The target is the bacterial exodeoxyribonuclease 7 small subunit: MTDLNDVKKNLEDLSFEEQLQRLEEIVEILDDGEAALDEMLALYEEGMQRSHYCREYLEKAEQKVMLIQNS

The starting antibody Fv, numbered sequentially along each chain, is: VH: EVQLVESGGGVVQPGRSLRLSCAASGFTRRYGISHWVRQAPGKGPEWVAVIIGKRGLTHSADSVKGRFTISRDNSFNTLYLQMNSLGPEDTAVYYCARFDLEVDPDGGIFYQYFWGQGTLVTVSS VL: QSVLTQPPSVSGAPGQRVTISCTGSSSDIGGGSPVHWYQQLPGRAPKLLIFDNNERPSGVPDRFSGSKSGTSASLAITGLQTEDEAYYYCQSLDFSLKEWVFGGGTKVTVL

Folding the sequences together gives this model.
Amino acid sequence: MTDLNDVKKNLEDLSFEEQLQRLEEIVEILDDGEAALDEMLALYEEGMQRSHYCREYLEKAEQKVMLIQNS
Amino acid sequence: EVQLVESGGGVVQPGRSLRLSCAASGFTRRYGISHWVRQAPGKGPEWVAVIIGKRGLTHSADSVKGRFTISRDNSFNTLYLQMNSLGPEDTAVYYCARFDLEVDPDGGIFYQYFWGQGTLVTVSS
Amino acid sequence: QSVLTQPPSVSGAPGQRVTISCTGSSSDIGGGSPVHWYQQLPGRAPKLLIFDNNERPSGVPDRFSGSKSGTSASLAITGLQTEDEAYYYCQSLDFSLKEWVFGGGTKVTVL
């Protein structure tokens, strides 16, 4: 599959928006429960890794905004 | 307010069955990922079973496989643990728990880690 | 037996720092699964203290901190206080066992 290797994309290569979109997808799959057990556990782990990245990204953006407002 | 309230614990003889219930309320996502976790006296917690999402995929620990079944009613507000062929090793406080990952529409990302207060099951001859 | 290994007890005087280790394997902590920590007071349910290795829920003092490296995690309590006397458990997800796994617990004693 050519550019259809989106599932093979390295986590470090994704933008924040792409990582957030994938995290939202993972949460919906988990909440529906439609995948097999092994896939659900792998999605749970991927979701935790992407949520960590997204929270750190948002935390850094909030710190920047706060510093500007206080200056 | 999020609430998880277990019931159905008690003293039973070895070989008997017991069904635990957990009433859940106040959660943003109705289905999520729900668990039973038990804690024998003087021991650390032991995960027992999980039910995942609307379709209700279930999985249980090897230590209880074939004897315990996690389930949920269709209105979703109640989680169950059916415990068959109980032995002394099943004596514990049983907690229902919700361990979720959530993303809200405003972009908030947070974990939901809620425990009930537990219900005691004692298996004694 | 607990899948994650913790020391059974640690102790310290008020104001001191104590640390609690949590050792797993390549199929849980070493596989990238996050570590969560719980505090349990006698007669109470466990309460989430640290999640996702090092995050504190609202209301948890900043003297509690967590870290993870390799197959192990650590909880640190600085400025130890008498109300910190409790049992502490680590928790993760093990992909080989396909189970949520806990440590056996560590009793923190304040001298």

Nothing here is measured; every structure and every effect is predicted.

Does swapping heavy arginine 29 to methionine and light lysine 98 to tyrosine make binding tighter or looser? The arginine rests on target Val27 and Asp31, while the lysine forms a salt bridge with target Asp38 and touches Leu41. Neither: predicted binding is about the same, so the starting design remains the current lead. Heavy Met29 finds no steady partner, but light Tyr98 lies against target Asp38 and Leu41, perhaps making up for the lost bridge.

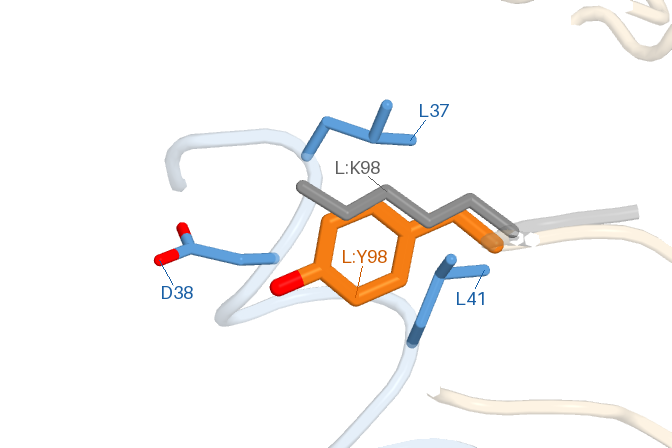
Light lysine 98 (gray) to tyrosine (orange), with target Leu37, Asp38 and Leu41 (blue). Throughout, dashed lines are the polar contacts of just the one model drawn; the text follows the consensus of the predictions, so the two can differ.

Is binding diminished by swapping heavy histidine 59, which sits against target Leu37, to leucine? Yes, the prediction is weaker. The variant cannot be placed reliably on the target, so no contacts explain why a greasy side chain fails beside a greasy neighbor.

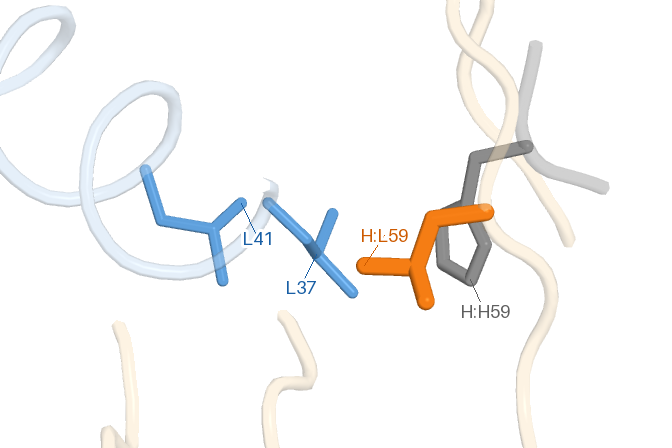
Heavy histidine 59 to leucine, with target Leu37 and Leu41.

What do heavy arginine 55 to glycine and heavy glycine 108 to arginine do to the interaction? Arg55 forms salt bridges with target Asp32 and Glu34; Gly108 has no steady contact. The swaps are predicted to tighten it, and both enter the current lead. Heavy Gly55 loses the bridges but keeps a backbone hydrogen bond to target Asp32, suggesting that the backbone matters most here. Heavy Arg108 grazes target Met66, and heavy Phe110 gains target Met66 and Ile68. Neither swap can claim the credit alone.

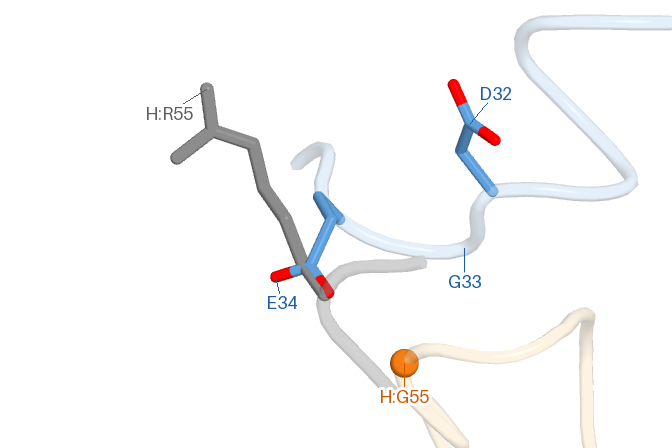
Heavy arginine 55 to glycine, with target Asp32, Gly33 and Glu34.

Does the binder hold on as well after swapping light leucine 93, which now touches target Tyr44 and Glu45, to lysine? No, it is expected to hold less well, and no trustworthy pose emerges. Burying a charge may cost more than the nearby glutamate repays.

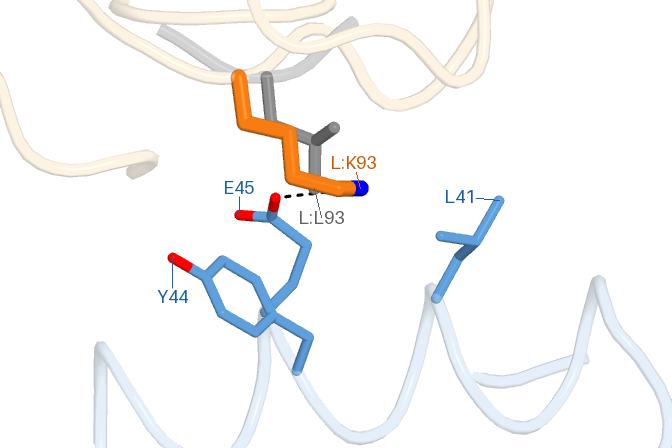
Light leucine 93 to lysine, with target Leu41, Tyr44 and Glu45.

How does heavy leucine 101 to asparagine stack up against the current lead? The leucine nestles among target Val27, Gly47, Met48 and Ser51. Predicted binding is roughly level, and the swap is not kept. The asparagine only brushes the last three, but heavy Ile52 gains target Leu30 and heavy Tyr113 gains target Met48, which may compensate.

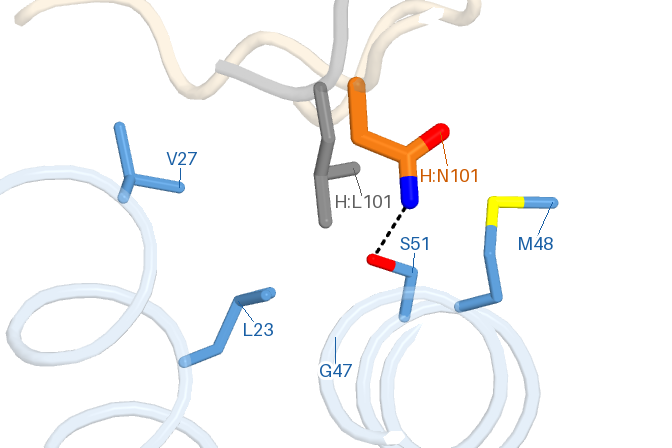
Heavy leucine 101 to asparagine, with target Val27, Gly47, Met48 and Ser51.

Is binding tighter or looser with heavy glycine 53 to tryptophan and heavy histidine 59 to leucine? The glycine skims target Leu30 through Gly33, and the histidine meets target Leu37. Far looser, by prediction, with no dependable pose. The leucine alone did less harm to the starting design, so the tryptophan probably adds crowding.

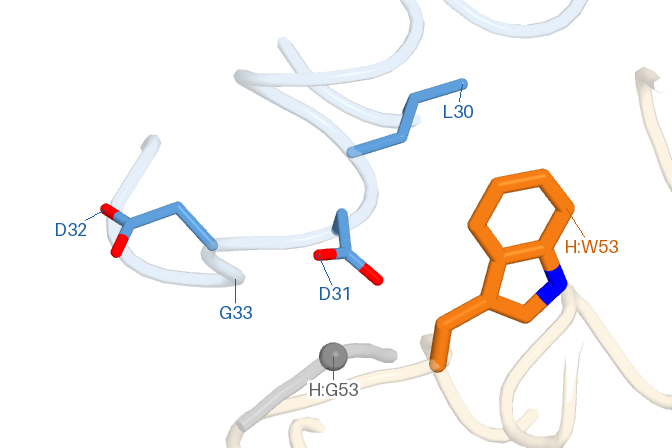
Heavy glycine 53 to tryptophan, with target Leu30 through Gly33.

Do light leucine 93 to tyrosine and light lysine 98 to isoleucine diminish binding? The leucine contacts target Tyr44 and Glu45, the lysine target Asp38 and Leu41. Yes, computed binding falls, and the pose is uncertain. Added bulk, the removed charge or both could be responsible.

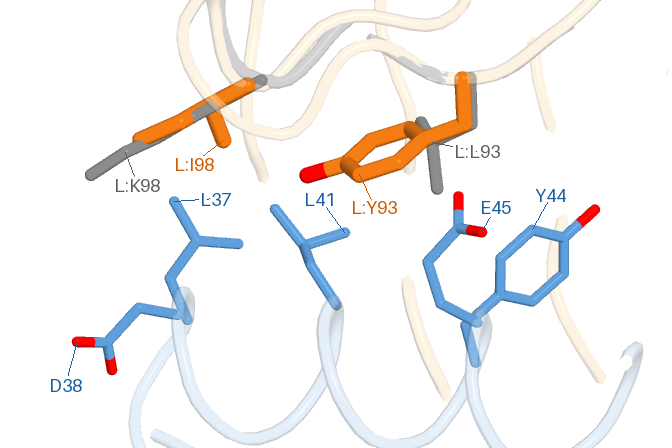
Light leucine 93 to tyrosine and lysine 98 to isoleucine, with target Asp38, Leu41, Tyr44 and Glu45.

What happens with heavy phenylalanine 99 to lysine and light phenylalanine 95 to valine? The heavy ring grazes target Tyr44, while the light ring covers target Met1, Leu4, Leu41, Ala42 and Glu45. The modelled interaction loosens greatly, leaving no reliable contacts to inspect. A charge in hydrophobic surroundings is a plausible cause, though the swaps are not separated.

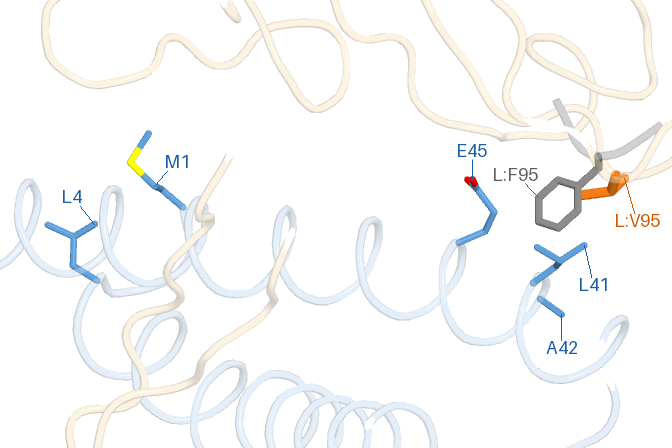
Light phenylalanine 95 to valine, with target Leu4, Leu41, Ala42 and Glu45.

Does the binder hold on as well with heavy arginine 29 to lysine and heavy leucine 101 to aspartate? The arginine pairs with target Asp31, and the leucine's partners include target Val27 and Met48. No, its predicted hold weakens and its placement becomes unclear. Since asparagine was tolerated at heavy 101, aspartate's charge is a reasonable suspect, but the lysine may contribute.

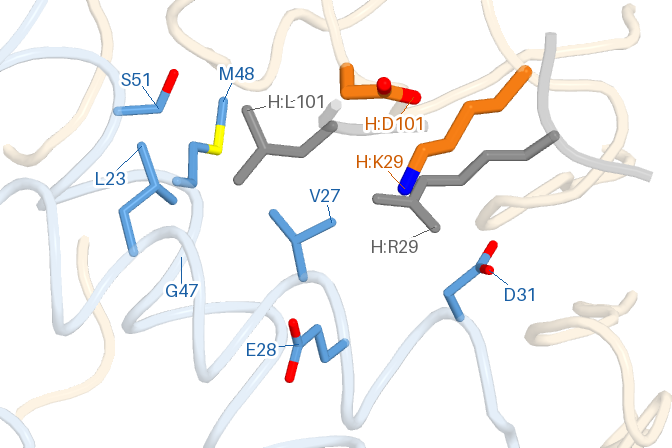
Heavy leucine 101 to aspartate and arginine 29 to lysine, with target Val27, Asp31 and Met48.

How does a variant with heavy glutamate 102 to isoleucine and light lysine 98 to valine compare? The glutamate just reaches target Val27, and the lysine bridges to target Asp38. It is predicted to fall far behind the current lead. Without a credible pose the cause stays open; the first trial lost the same bridge without evident harm.

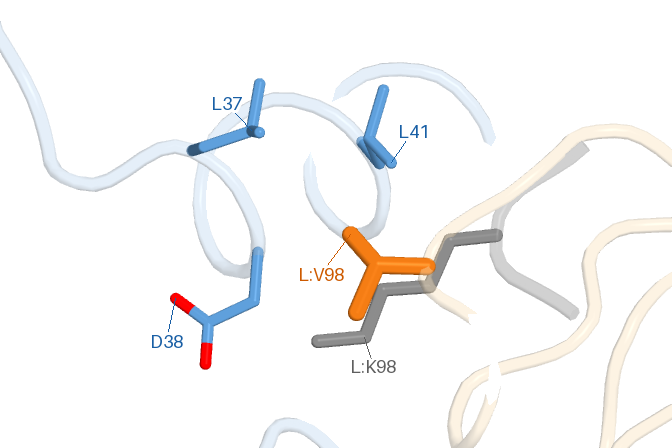
Light lysine 98 to valine, with target Leu37, Asp38 and Leu41.

Does heavy glycine 107 to arginine give tighter or looser binding? The glycine lightly touches target Leu20 and Glu24. Far tighter, the prediction says, and this becomes the current lead. The arginine itself has no steady contact here, but heavy Pro105 now meets target Leu20 and heavy Arg108 meets target Leu58, while heavy Phe110 leaves target Met66 and Ile68. The gain may reflect a reshaped loop or general attraction to an acidic target.

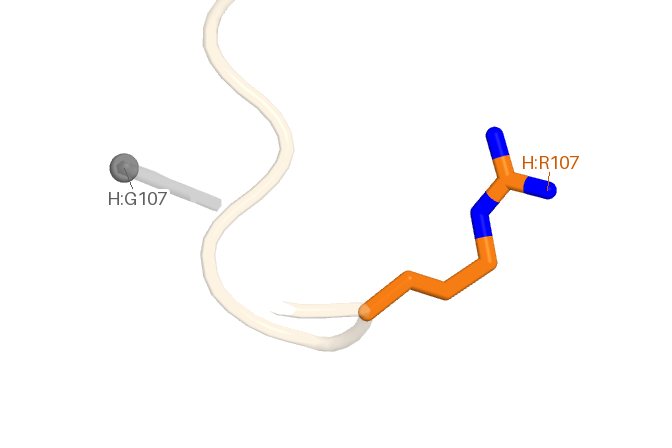
Heavy glycine 107 to arginine, with the old binder laid onto the new pose and no target residue close enough to draw.

Is binding diminished by heavy isoleucine 33 to tyrosine and heavy glutamate 102 to aspartate? The isoleucine leans on target Tyr44, and the glutamate now brushes target Leu23. Yes, predicted binding drops sharply. Heavy Tyr33 reaches target Leu30 as well as Tyr44, and heavy Arg107 gains salt bridges, but heavy Ile52 loses target Leu30 and Met40. The larger ring may displace its neighbor, although the contacts hardly explain so large a drop.

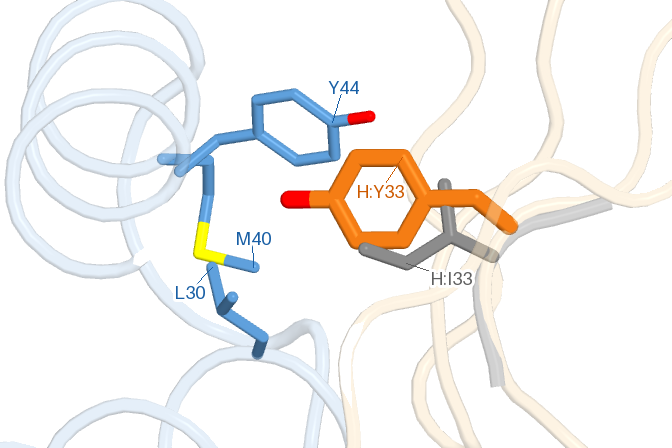
Heavy isoleucine 33 to tyrosine, with target Leu30, Met40 and Tyr44.

What do heavy tyrosine 111 to valine and light proline 34 to glycine do? The tyrosine lies on target Met48 and Ser51, the proline on target Glu45 and Met48. They tighten the modelled interaction, and both join the current lead. Heavy Val111 keeps target Met48, and light Gly34 makes a backbone hydrogen bond to target Glu45. Farther off, heavy Arg30 gains salt bridges with target Glu28 and Asp31. Smaller residues may let the surfaces settle together, and glycine offers a backbone NH that proline lacks.

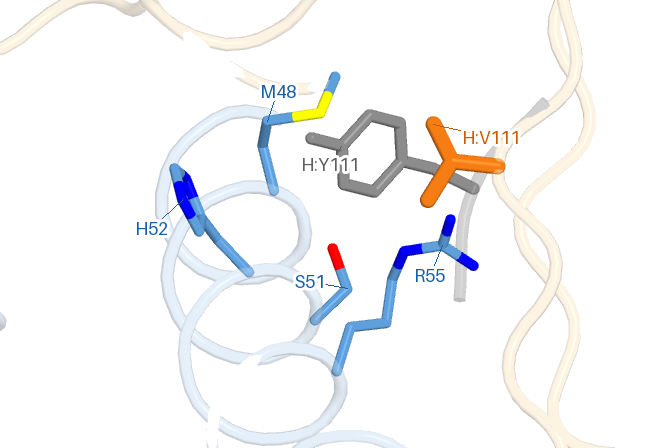
Heavy tyrosine 111 to valine, with target Met48, Ser51, His52 and Arg55.

Does the binder hold on as well with heavy tyrosine 31 to phenylalanine and light serine 33 to alanine? The tyrosine touches target Asp31 and bonds to it through the backbone; the serine skims target Leu4 and Glu45. Yes, about as well in the prediction, so the current lead stands. Those contacts all survive, suggesting that neither hydroxyl matters much.

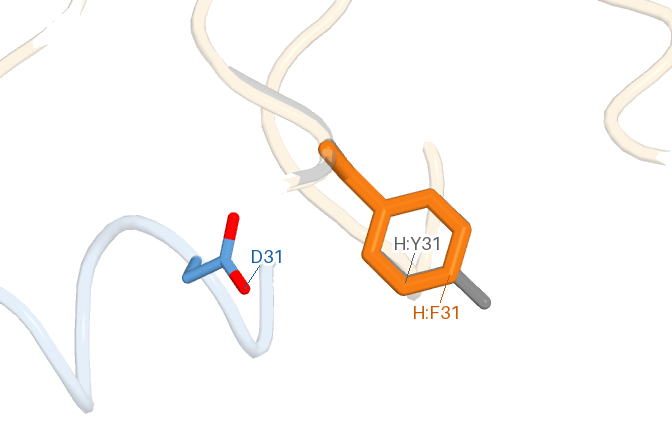
Heavy tyrosine 31 to phenylalanine, with target Asp31.

How do light aspartate 52 to phenylalanine and light phenylalanine 95 to threonine stack up? Asp52 hydrogen-bonds to target His52 but sits near the like-charged Glu45; Phe95 covers target Leu4, Leu41, Ala42 and Glu45. Computed binding is roughly level, and neither is kept. Light Phe52 lies against target Met48, Gln49 and His52, whereas light Thr95 only grazes target Glu45. A gain may be cancelling a loss.

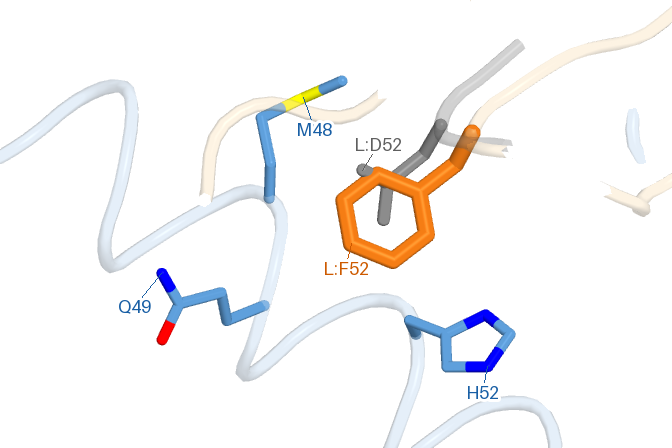
Light aspartate 52 to phenylalanine, with target Met48, Gln49 and His52.

Is binding tighter or looser with heavy arginine 30 to lysine and light leucine 93 to isoleucine? The arginine bridges target Glu28 and Asp31, and the leucine touches target Leu41, Tyr44 and Glu45. Looser, by prediction. The isoleucine keeps those partners, but the lysine has no steady contact, and heavy Tyr31 and Gly32 lose their backbone bonds to target Asp31. This hints that arginine's broad charged group helps anchor the loop.

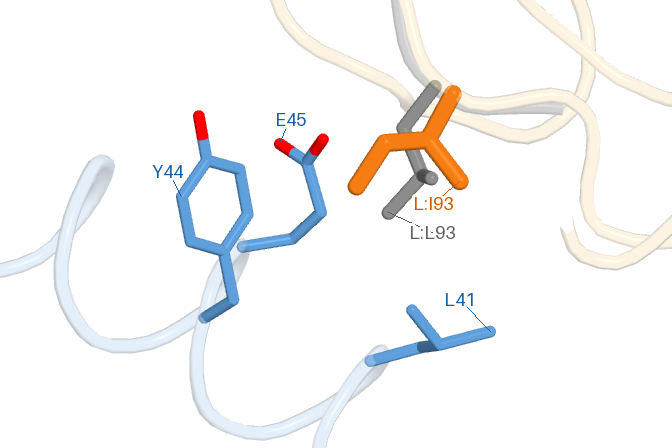
Light leucine 93 to isoleucine, with target Leu41, Tyr44 and Glu45.

Do light glycine 32 to tryptophan and light lysine 98 to phenylalanine diminish binding? The glycine's backbone bonds to target Gln49, and the lysine pairs with target Asp38. Yes, expected binding declines. The tryptophan reaches target Leu4 and Ala42, and the phenylalanine target Met1, Leu37 and Leu41. These greasy contacts apparently fail to repay the lost polar bonds, and light Glu55 now sits near the like-charged target Glu56.

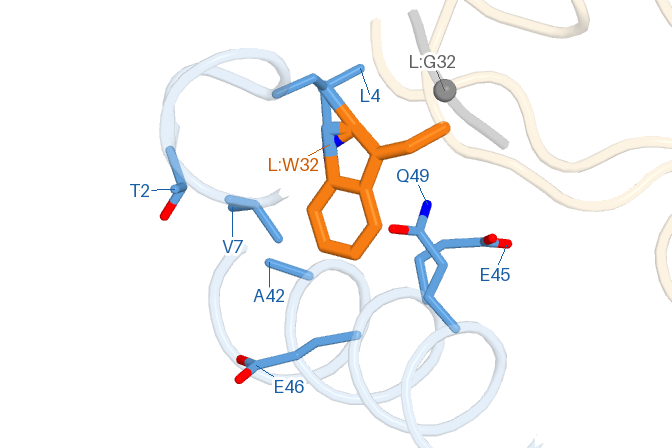
Light glycine 32 to tryptophan, with target Leu4, Ala42, Glu45 and Gln49.

What does light phenylalanine 95 to leucine do? The ring spans target Leu4, Leu41, Ala42 and Glu45. Nothing notable: the predicted interaction holds, and the current lead stays. The leucine touches target Met1, Leu4 and Leu41, so an aromatic ring seems optional.

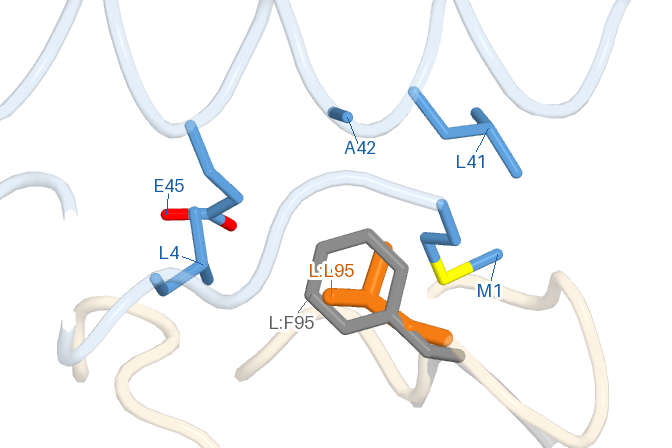
Light phenylalanine 95 to leucine, with target Met1, Leu4, Leu41, Ala42 and Glu45.

The best design, predicted to bind far better than the start, carries heavy Gly55, Arg107, Arg108 and Val111 with light Gly34: VH: EVQLVESGGGVVQPGRSLRLSCAASGFTRRYGISHWVRQAPGKGPEWVAVIIGKGGLTHSADSVKGRFTISRDNSFNTLYLQMNSLGPEDTAVYYCARFDLEVDPDRRIFVQYFWGQGTLVTVSS VL: QSVLTQPPSVSGAPGQRVTISCTGSSSDIGGGSGVHWYQQLPGRAPKLLIFDNNERPSGVPDRFSGSKSGTSASLAITGLQTEDEAYYYCQSLDFSLKEWVFGGGTKVTVL

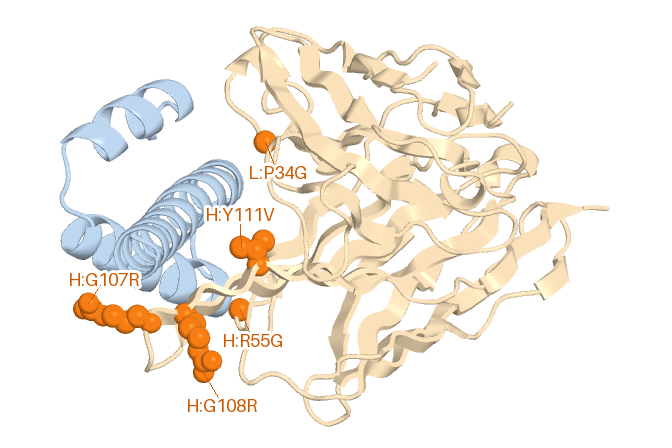
The final complex, with the target pale blue, the binder pale orange and side chains that differ from the start as orange spheres.

The predictions favor hydrophobic side chains along the target's helices. Heavy Leu101, Val103 and Ile109 cover the patch around target Leu23, heavy Phe99 and Val111 meet target Met48, and light Leu93, Phe95 and Trp100 surround target Leu41. There is some slack: asparagine is tolerated at heavy 101 and leucine at light 95.

Around this core, they favor positive charges facing acids. In the final model, heavy Arg30 pairs with target Glu28 and Asp31, heavy Arg107 with target Glu17, and light Lys98 with target Asp38. Glycine suffices where the backbone does the bonding, at heavy 55 and light 32 and 34.

They disfavor leucine in place of heavy His59 and lysine at light 93. Paired swaps also warn, less certainly, against charges at heavy 99 and 101 and bulky rings at heavy 33, heavy 53 and light 32.